# Reading the side chains of a minibinder for an NlpC/P60 protein

The target is an NlpC/P60 domain-containing protein from Comamonadaceae.

Target sequence, possibly a single domain: MLGKAMTLLGVPYKRGGSSSETGFDCSGFVRHIYETSVGRLLPRRADEQAKTTEKIERNDLNPGDLVFFNTMRRTFSHVGIYIGDGKFIHAPSAGKAVRVDDLRAAYWTKRFTGARRVQEPLTTDPTNP

Starting minibinder sequence: DKKEKYYMFIIIKKNKFYILIESKKEAYFFKTKSERISKYRIRLYYFIYKFIFGNLELFVIDQ

Computed backbone of the complex, before any changes:
């Protein structure tokens, strides 16, 4: 059972990757999820994703919110999607597959840079003159 | 069997909503801090959990 869900989570990390067939890097995964679910096209890079989203507090996280980490000595250098219960899904690094990790784990807590929320488009009609 | 079947319930109660995902073998509860749910967020959540669980069917229960 979890094996089939883990198969989807097992998509390999690939630098520059943006699909399940070719693999994902961290921001490519986030872009893929938002594009395929709600048609929202996010920037390709993690730091740009942070700039175009609303800052929120860690205590206000809901599923779908973005969680950012400093994994390359740069703030907002790594991104994942919060899925509830302290957990997030992400493409972690080269040689590793898309997986679920825990914000409370020492590695991720120490590197947490911030949380962001993608603005819901219903308040901004693209046809608005 | 090829895929375990999961059912996702978004339960809207007062100013809160809850996400229940269950199969024959297991269940997951996810609470949210948001008071409001929208069609946008329903689609987003469904796709995220469908990506995780694979064979997923959605039900929205508004109380």
């Amino acid at each position: 059972m979890l094996g089939k869900a883990m198969t989807l989570l097992g998509v390999p990390y690939k630098r520059g990757g943006s699909s399940s067939e070719t693999g994902f890097d961290c921001s490519g995964f986030v872009r893929h999820i938002y594009e395929t679910s709600v048609g929202r096209l996010l920037p390709r890079r993690a730091d740009e994703q942070a700039k175009t989203t609303e800052k929120i507090e860690r205590n206000d996280l809901n599923p779908g919110d973005l969680v950012f980490f400093n994994t390359m000595r740069r703030t907002f250098s790594h991104v994942g999607i919060y899925i509830g219960d302290g957990k997030f899904i992400h493409a972690p690094s080269a040689g590793k597959a898309v997986r679920v990790d825990d914000l409370r784990a020492a590695y991720w807590t120490k590197r947490f840079t911030g949380a962001r929320r993608v603005q819901e488009p219903l308040t901004t009609d693209p046809t608005n003159p | 069997d090829k895929k375990e079947k999961y059912y996702m319930f978004i339960i809207i109660k007062k100013n809160k909503f809850y996400i229940l995902i269950e199969s024959k073998k297991e269940a997951y509860f996810f609470k949210t801090k948001s008071e409001r749910i929208s069609k946008y967020r329903i689609r987003l959540y469904y796709f995220i959990y469908k990506f995780i669980f694979g064979n997923l069917e959605l039900f929205v229960i508004d109380q």

All structures and outcomes described here are computed predictions, not laboratory measurements.

## E35K/F51E

The binder mutant E35K/F51E is predicted to strengthen binding. In the binder's helix, Phe51 rests against target Phe29 and Ile89. Glu51 keeps both neighbors and adds a hydrogen bond to the backbone of target Gly16, which a phenyl ring cannot make. The binder shifts, bringing its Ile48 against target Ile81. Binder loop position 35 has no lasting target contact as either residue, but neither replacement is tested alone, so the credit stays with the pair. Both are carried forward.

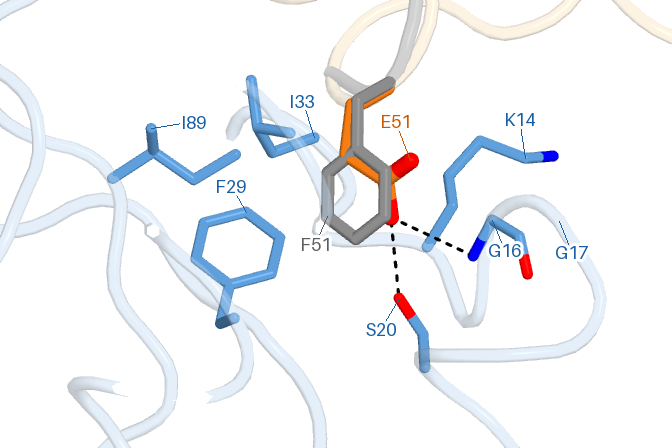
F51E near target Gly16, Phe29 and Ile89, with the old binder overlaid on the new pose, the old side chain gray, the new one orange and target residues blue. These views use one predicted model apiece and draw its polar contacts as dashes; the text follows the consensus of the predictions, so the two can differ.

## Y40W/Y49W

Against the best design so far, Y40W/Y49W is predicted to be deleterious. Tyr40, on the binder's helix, touches target Val38, Glu120 and Pro121, and tryptophan extends that reach to Tyr34 and Val118. Binder Trp49 still meets target Ile83 but lacks tyrosine's hydrogen bond to its backbone. That loss may outweigh the added surface, or the larger rings may fit less comfortably. Both tyrosines stay.

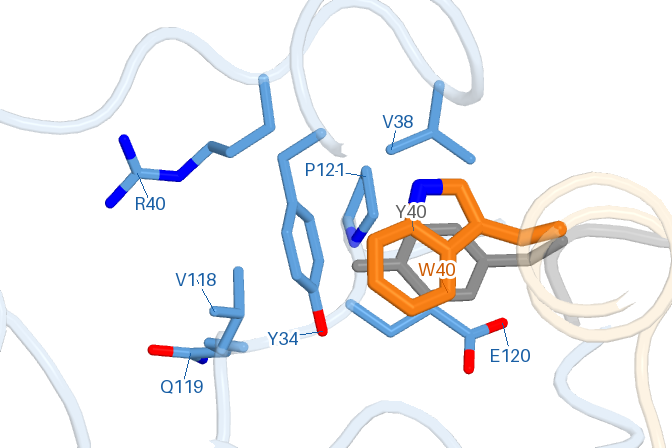
Y40W among target Tyr34, Val38, Val118, Glu120 and Pro121.

## E26Y/L44Q

E26Y/L44Q is predicted to weaken binding severely and is dropped. The mutant cannot be placed reliably on the target, so its contacts are unknown. Beforehand, binder Glu26 sits in a loop without a stable target partner, while helical Leu44 leans on target Tyr34. Putting a polar amide into that hydrophobic contact is the likelier cause.

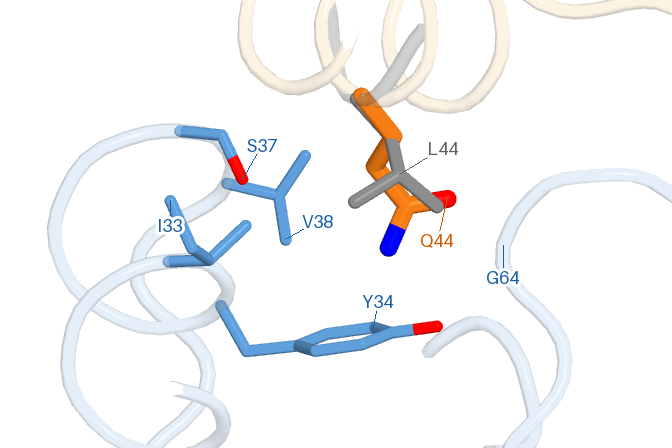
L44Q overlaid on the earlier design's pose, near target Ile33, Tyr34 and Val38.

## F17V/K39L

The pair F17V/K39L is predicted to boost binding, and both replacements join the best design so far. Binder position 17 lies in the second strand and position 39 in the helix. Neither engages the target consistently before or after, so contacts do not explain the gain. An effect on the binder's own fold is possible.

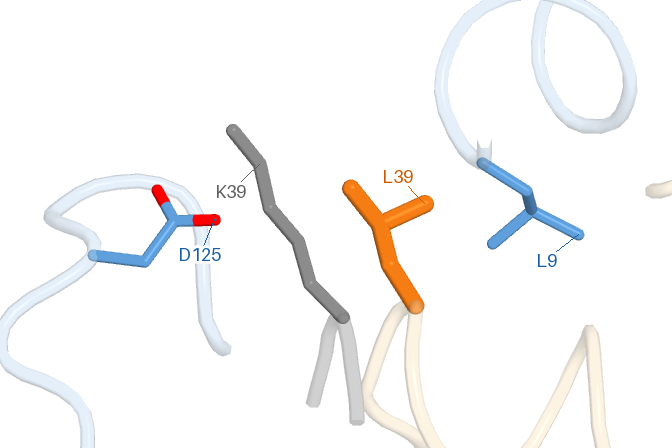
K39L with target Leu9 and Asp125.

## I61T

On its own, I61T is predicted to be neutral. Neither isoleucine nor the more polar threonine holds a target contact from this spot in the binder's fourth strand. The pose moves, and binder Tyr45 trades its hydrogen bond to the backbone of target Pro63 for one to target Asn62, perhaps an even exchange. Ile61 is retained.

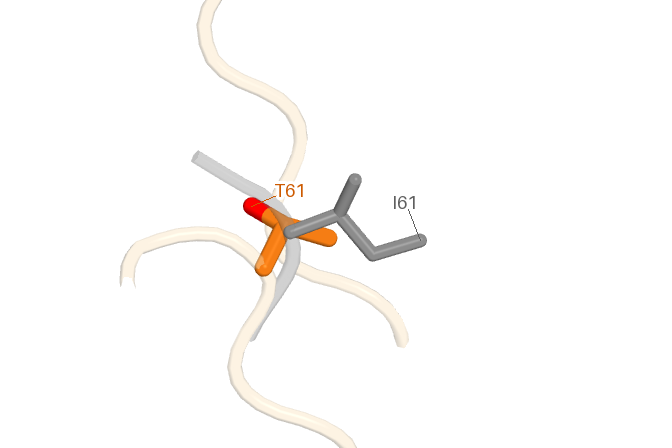
I61T with the old binder overlaid on the new pose and no target residue near enough to draw.

## R36E/Y45M

With R36E/Y45M, predicted binding is essentially unchanged. Binder loop position 36 has no steady partner with either charge. In the helix, Met45 keeps tyrosine's contact with target Pro63 but gives up the backbone hydrogen bond. As the binder resettles, its Arg41 gains a salt bridge to target Asp65, while its Arg43 loses a hydrogen bond to target Ser37. Such gains and losses may cancel, and neither replacement is kept.

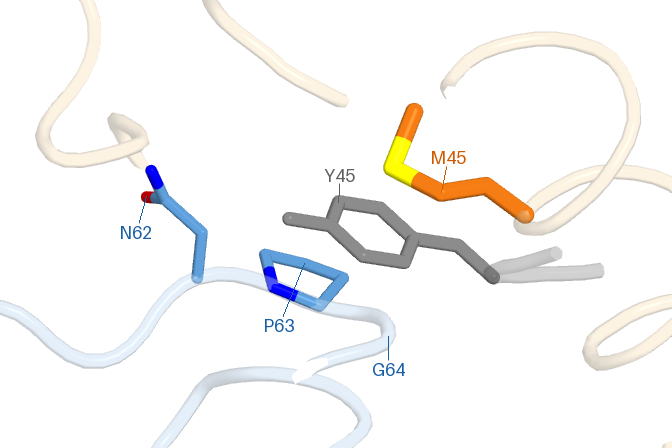
Y45M beside target Asn62, Pro63 and Gly64.

## S34Q/F47Y

S34Q/F47Y is predicted to be neutral and is not adopted. In the binder's loop, Ser34 hydrogen-bonds to target Asn62, whereas the longer Gln34 simply lies against it. Binder position 47 meets target Ser37 with either aromatic ring, and the added hydroxyl finds no bonding partner on the target. Both positions seem to tolerate these modest changes.

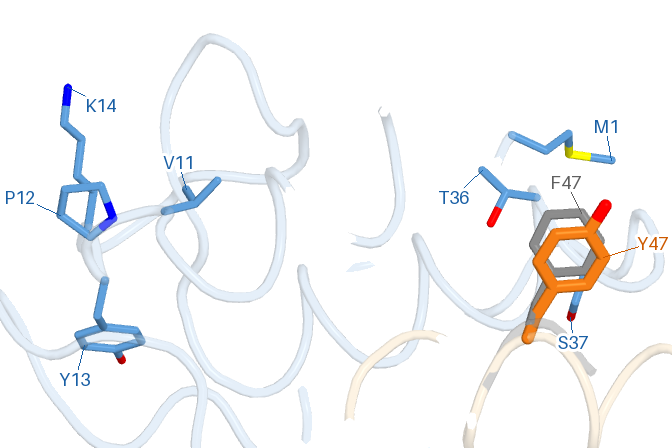
F47Y with target Thr36, Ser37 and the stretch from Val11 to Lys14.

## L58Q

The single replacement L58Q is predicted to be beneficial and is carried forward. Here the credit is unambiguous, but the contacts offer no explanation: this position in the binder's fourth strand has no persistent target partner in either form. If it is exposed to water, glutamine may suit it better than a greasy leucine.

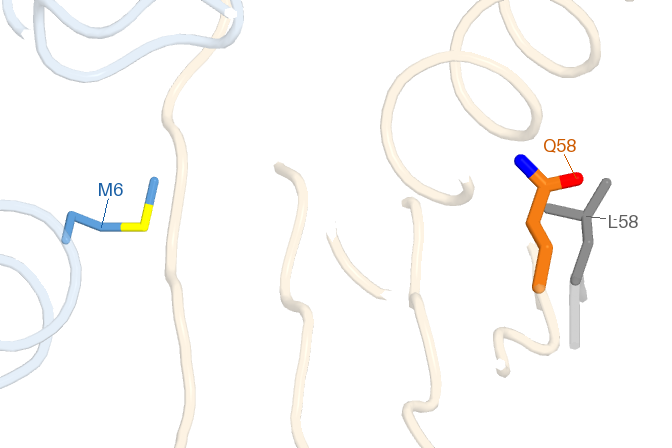
L58Q with target Met6.

## F30Q/L39N

F30Q/L39N is predicted to leave binding about where it is. Phe30, in the binder's third strand, covers target Gly84 and Asp85. Gln30 instead hydrogen-bonds to the backbone of target Ile83, so a polar interaction may compensate for the lost ring. Binder position 39 remains without a regular target contact. The design keeps Phe30 and Leu39.

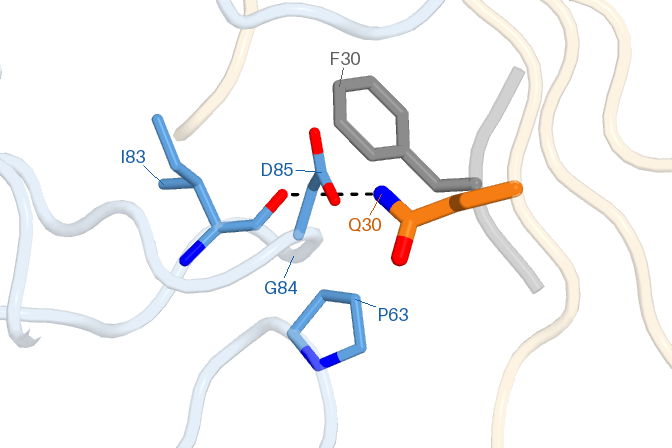
F30Q near target Ile83, Gly84 and Asp85, with the old binder overlaid on the new pose.

## L39R/I48E

Together, L39R/I48E are predicted to diminish binding sharply, and no dependable bound arrangement emerges. In the best design so far, binder Leu39 has no stable target partner, but Ile48 nestles against target Ile81. Burying a carboxylate beside that hydrocarbon would mean stripping away its water for little return, which makes I48E the main suspect. Both replacements are discarded.

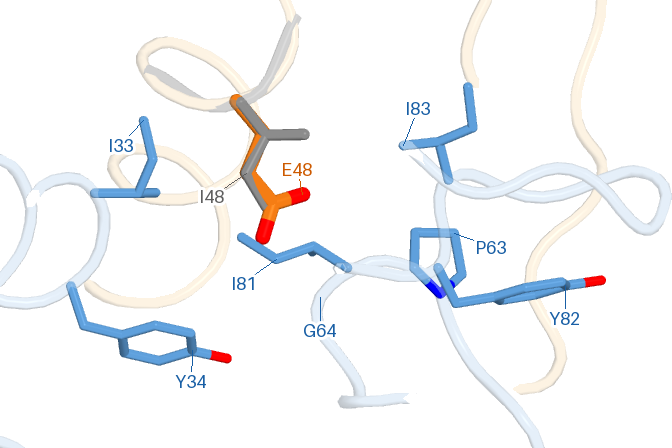
I48E overlaid on the earlier design's pose, among target Ile33, Tyr34, Ile81 and Ile83.

## Y45L/E51M

The mutant Y45L/E51M is predicted to weaken binding and is set aside. Binder Leu45 touches target Pro63 without tyrosine's backbone hydrogen bond. Binder Met51 keeps glutamate's current neighbors, target Phe29 and Ile33, and adds Leu9.

Nearby, binder Ile48 exchanges target Ile81 for Ile33, and binder Ile52 loses target Val100. The earlier Met45 mutant lacks the same hydrogen bond without a net penalty, so this rearranged packing may matter more than the bond.

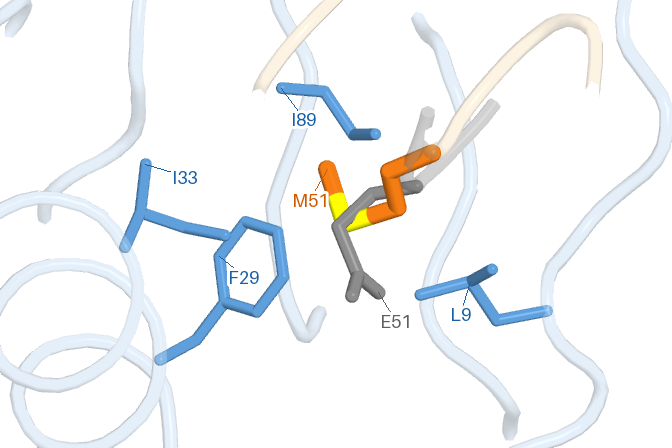
E51M among target Leu9, Phe29, Ile33 and Ile89.

## L39K/Y40R

L39K/Y40R is predicted to be strongly deleterious. The pose changes, and binder Arg40 touches target Val38 and Leu122 but abandons tyrosine's contacts with Glu120 and Pro121. A flexible, charged chain is probably a poor substitute for a flat ring here. Binder Lys39 makes no lasting contact, though it undoes half of an earlier favorable pair and may contribute. Neither is kept.

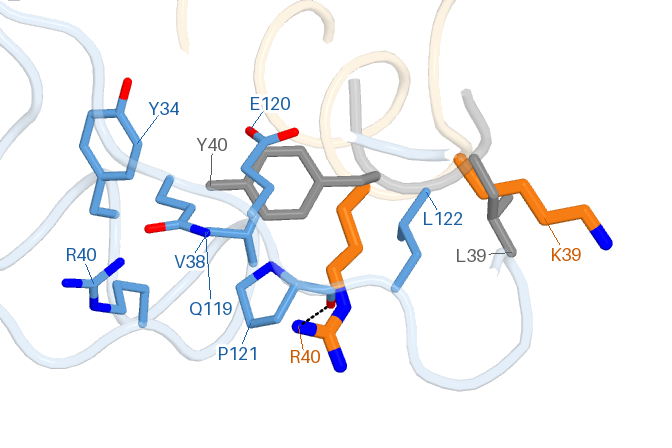
Y40R and L39K with target Val38, Glu120, Pro121 and Leu122.

## Y40H/R41V

Combining Y40H/R41V is predicted to weaken binding greatly. Binder His40 retains tyrosine's partners with a smaller ring. Binder Arg41, although near the like-charged target Arg117, forms a salt bridge with target Glu120 and a hydrogen bond to the Pro63 backbone, whereas Val41 merely touches Glu120. The binder shifts, and its Arg43 and Tyr45 also lose hydrogen bonds to the target backbone. This thinned polar network plausibly contributes, and the mutant is dropped.

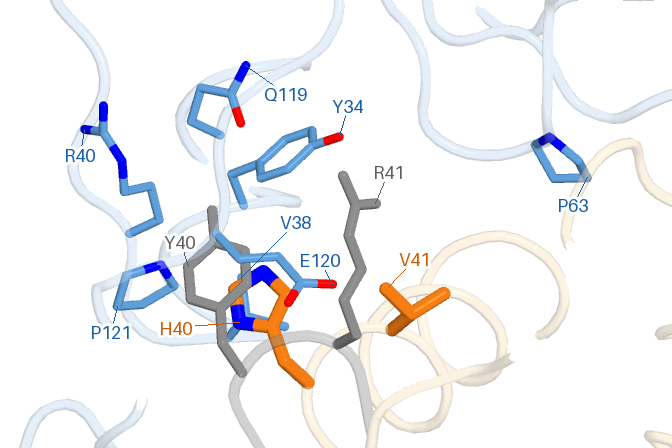
Y40H and R41V with target Val38, Pro63, Glu120 and Pro121.

## K33L/Y49N

For K33L/Y49N, predicted binding diminishes steeply, and the mutant's placement is too uncertain to read. In the best design so far, binder loop residue Lys33 hydrogen-bonds to the backbone of target Asn59 and, through its own backbone, to target Asn62. Leucine's side chain cannot hydrogen-bond, and binder Asn49 is probably too short to reproduce tyrosine's hold on target Ile83. Either could be responsible, and neither is adopted.

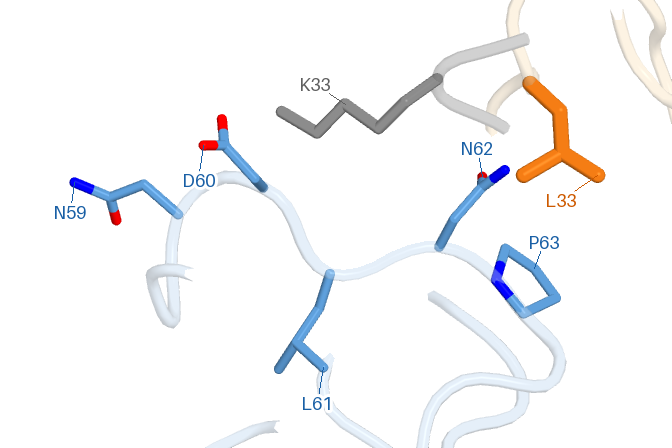
K33L overlaid on the earlier design's pose, beside target Asn59 through Pro63.

## Y40F/Y49H

Y40F/Y49H is predicted to be highly deleterious. In a shifted pose, binder Phe40 keeps tyrosine's neighbors and adds target Tyr34. Binder His49 preserves the hydrogen bond to target Ile83 but no longer packs against it, the reverse of Trp49. This suggests that position 49 needs both interactions, although the missing hydroxyl at position 40 could also matter. The tyrosines remain.

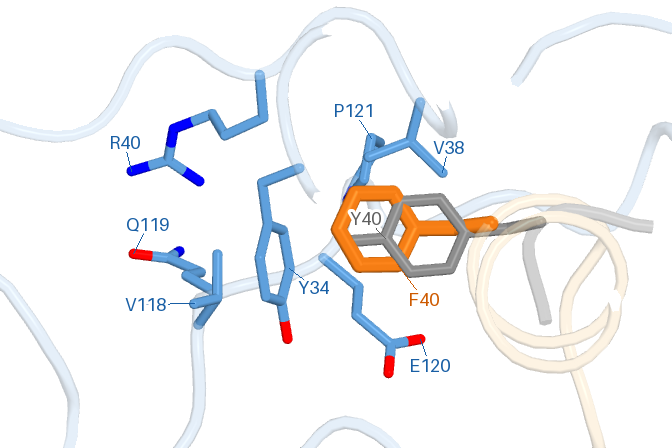
Y40F among target Tyr34, Val38, Glu120 and Pro121.

## R41H/I48L

The replacements R41H/I48L are predicted to be neutral and are not carried forward. The pose adjusts, and binder His41 loses arginine's salt bridge and backbone bond, but it hydrogen-bonds to target Glu120 and avoids the charge repulsion with target Arg117. Binder Leu48 keeps target Ile81 and adds Ile83. Unlike Val41 and Glu48, these residues preserve each position's polar or hydrophobic character, which may be why they are tolerated.

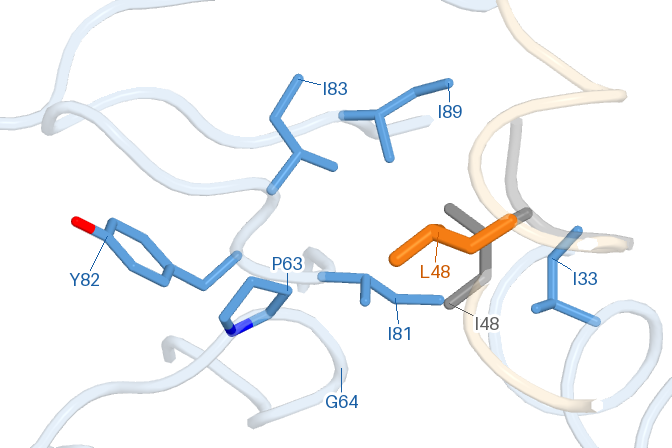
I48L among target Ile33, Ile81, Ile83 and Ile89.

## Y40K/F47N

Y40K/F47N is predicted to diminish binding drastically and is rejected. Of tyrosine's target partners, binder Lys40 retains only Val38. Binder Asn47 hydrogen-bonds to target Ser37, replacing a ring that lies across Thr36 and Ser37. The binder moves, and its Ser38 and Arg41 both lose their polar links to target Glu120. Removing the rings may therefore cost both their own packing and the alignment of neighboring side chains.

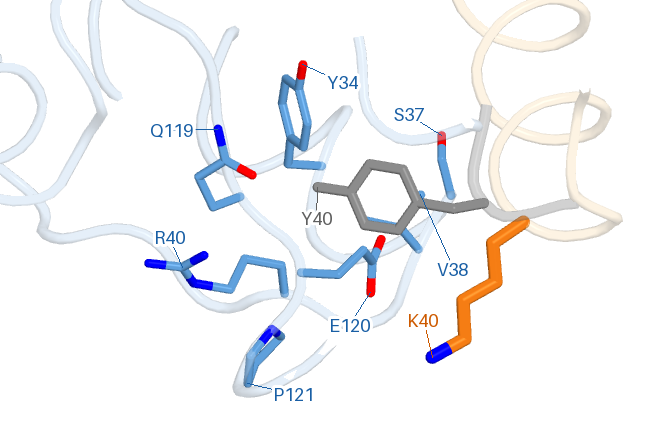
Y40K with target Ser37, Val38, Glu120 and Pro121.

## The final design: F17V/E35K/K39L/F51E/L58Q

The best design overall carries F17V/E35K/K39L/F51E/L58Q. It is predicted to bind far better than the start, with a confidently modelled interface. Among the replaced residues, only Glu51 steadily touches the target, at Phe29 and Ile33, and its early hydrogen bond to target Gly16 does not persist.

Final sequence: DKKEKYYMFIIIKKNKVYILIESKKEAYFFKTKSKRISLYRIRLYYFIYKEIFGNLEQFVIDQ

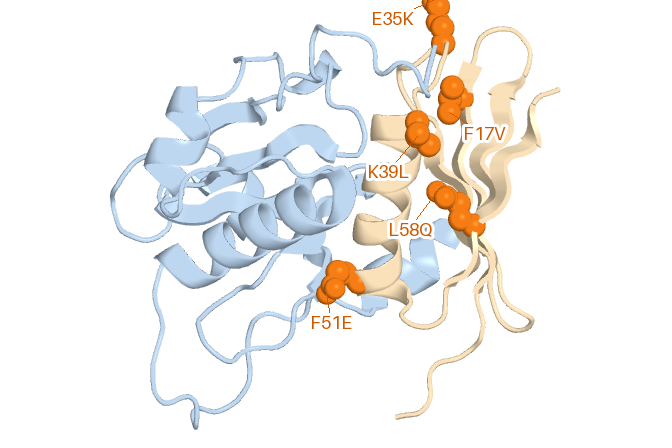
The final complex, with the target pale blue, the binder pale orange and side chains that differ from the start as orange spheres.

## What this target wants from a binder

The predictions favor a binder helix with a hydrophobic face: Leu44 against target Tyr34, isoleucine or leucine at 48 against target Ile81, and Ile52 against target Ile83, Ile89 and Val100. Aromatic binder residues flank it. Tyr40 spans target Val38, Glu120 and Pro121, phenylalanine or tyrosine at 47 covers target Ser37, and Tyr49 offers both packing and a hydrogen bond to target Ile83.

Around that face, the favored design has polar links, from binder Ser38 and Arg41 to target Glu120, and from binder Lys33 to target Asn59 and Asn62. Histidine appears acceptable at binder position 41, and positions 30, 34 and 45 allow some variation. Residues without direct contacts can matter too, as L58Q shows.

The predictions disfavor polar or charged residues at binder positions 44 and 48, replacing Tyr40 or Tyr49, and removing side-chain hydrogen bonding at 33 or 41. Each of these cautions is inferred from paired replacements, so the cost of any one change remains uncertain.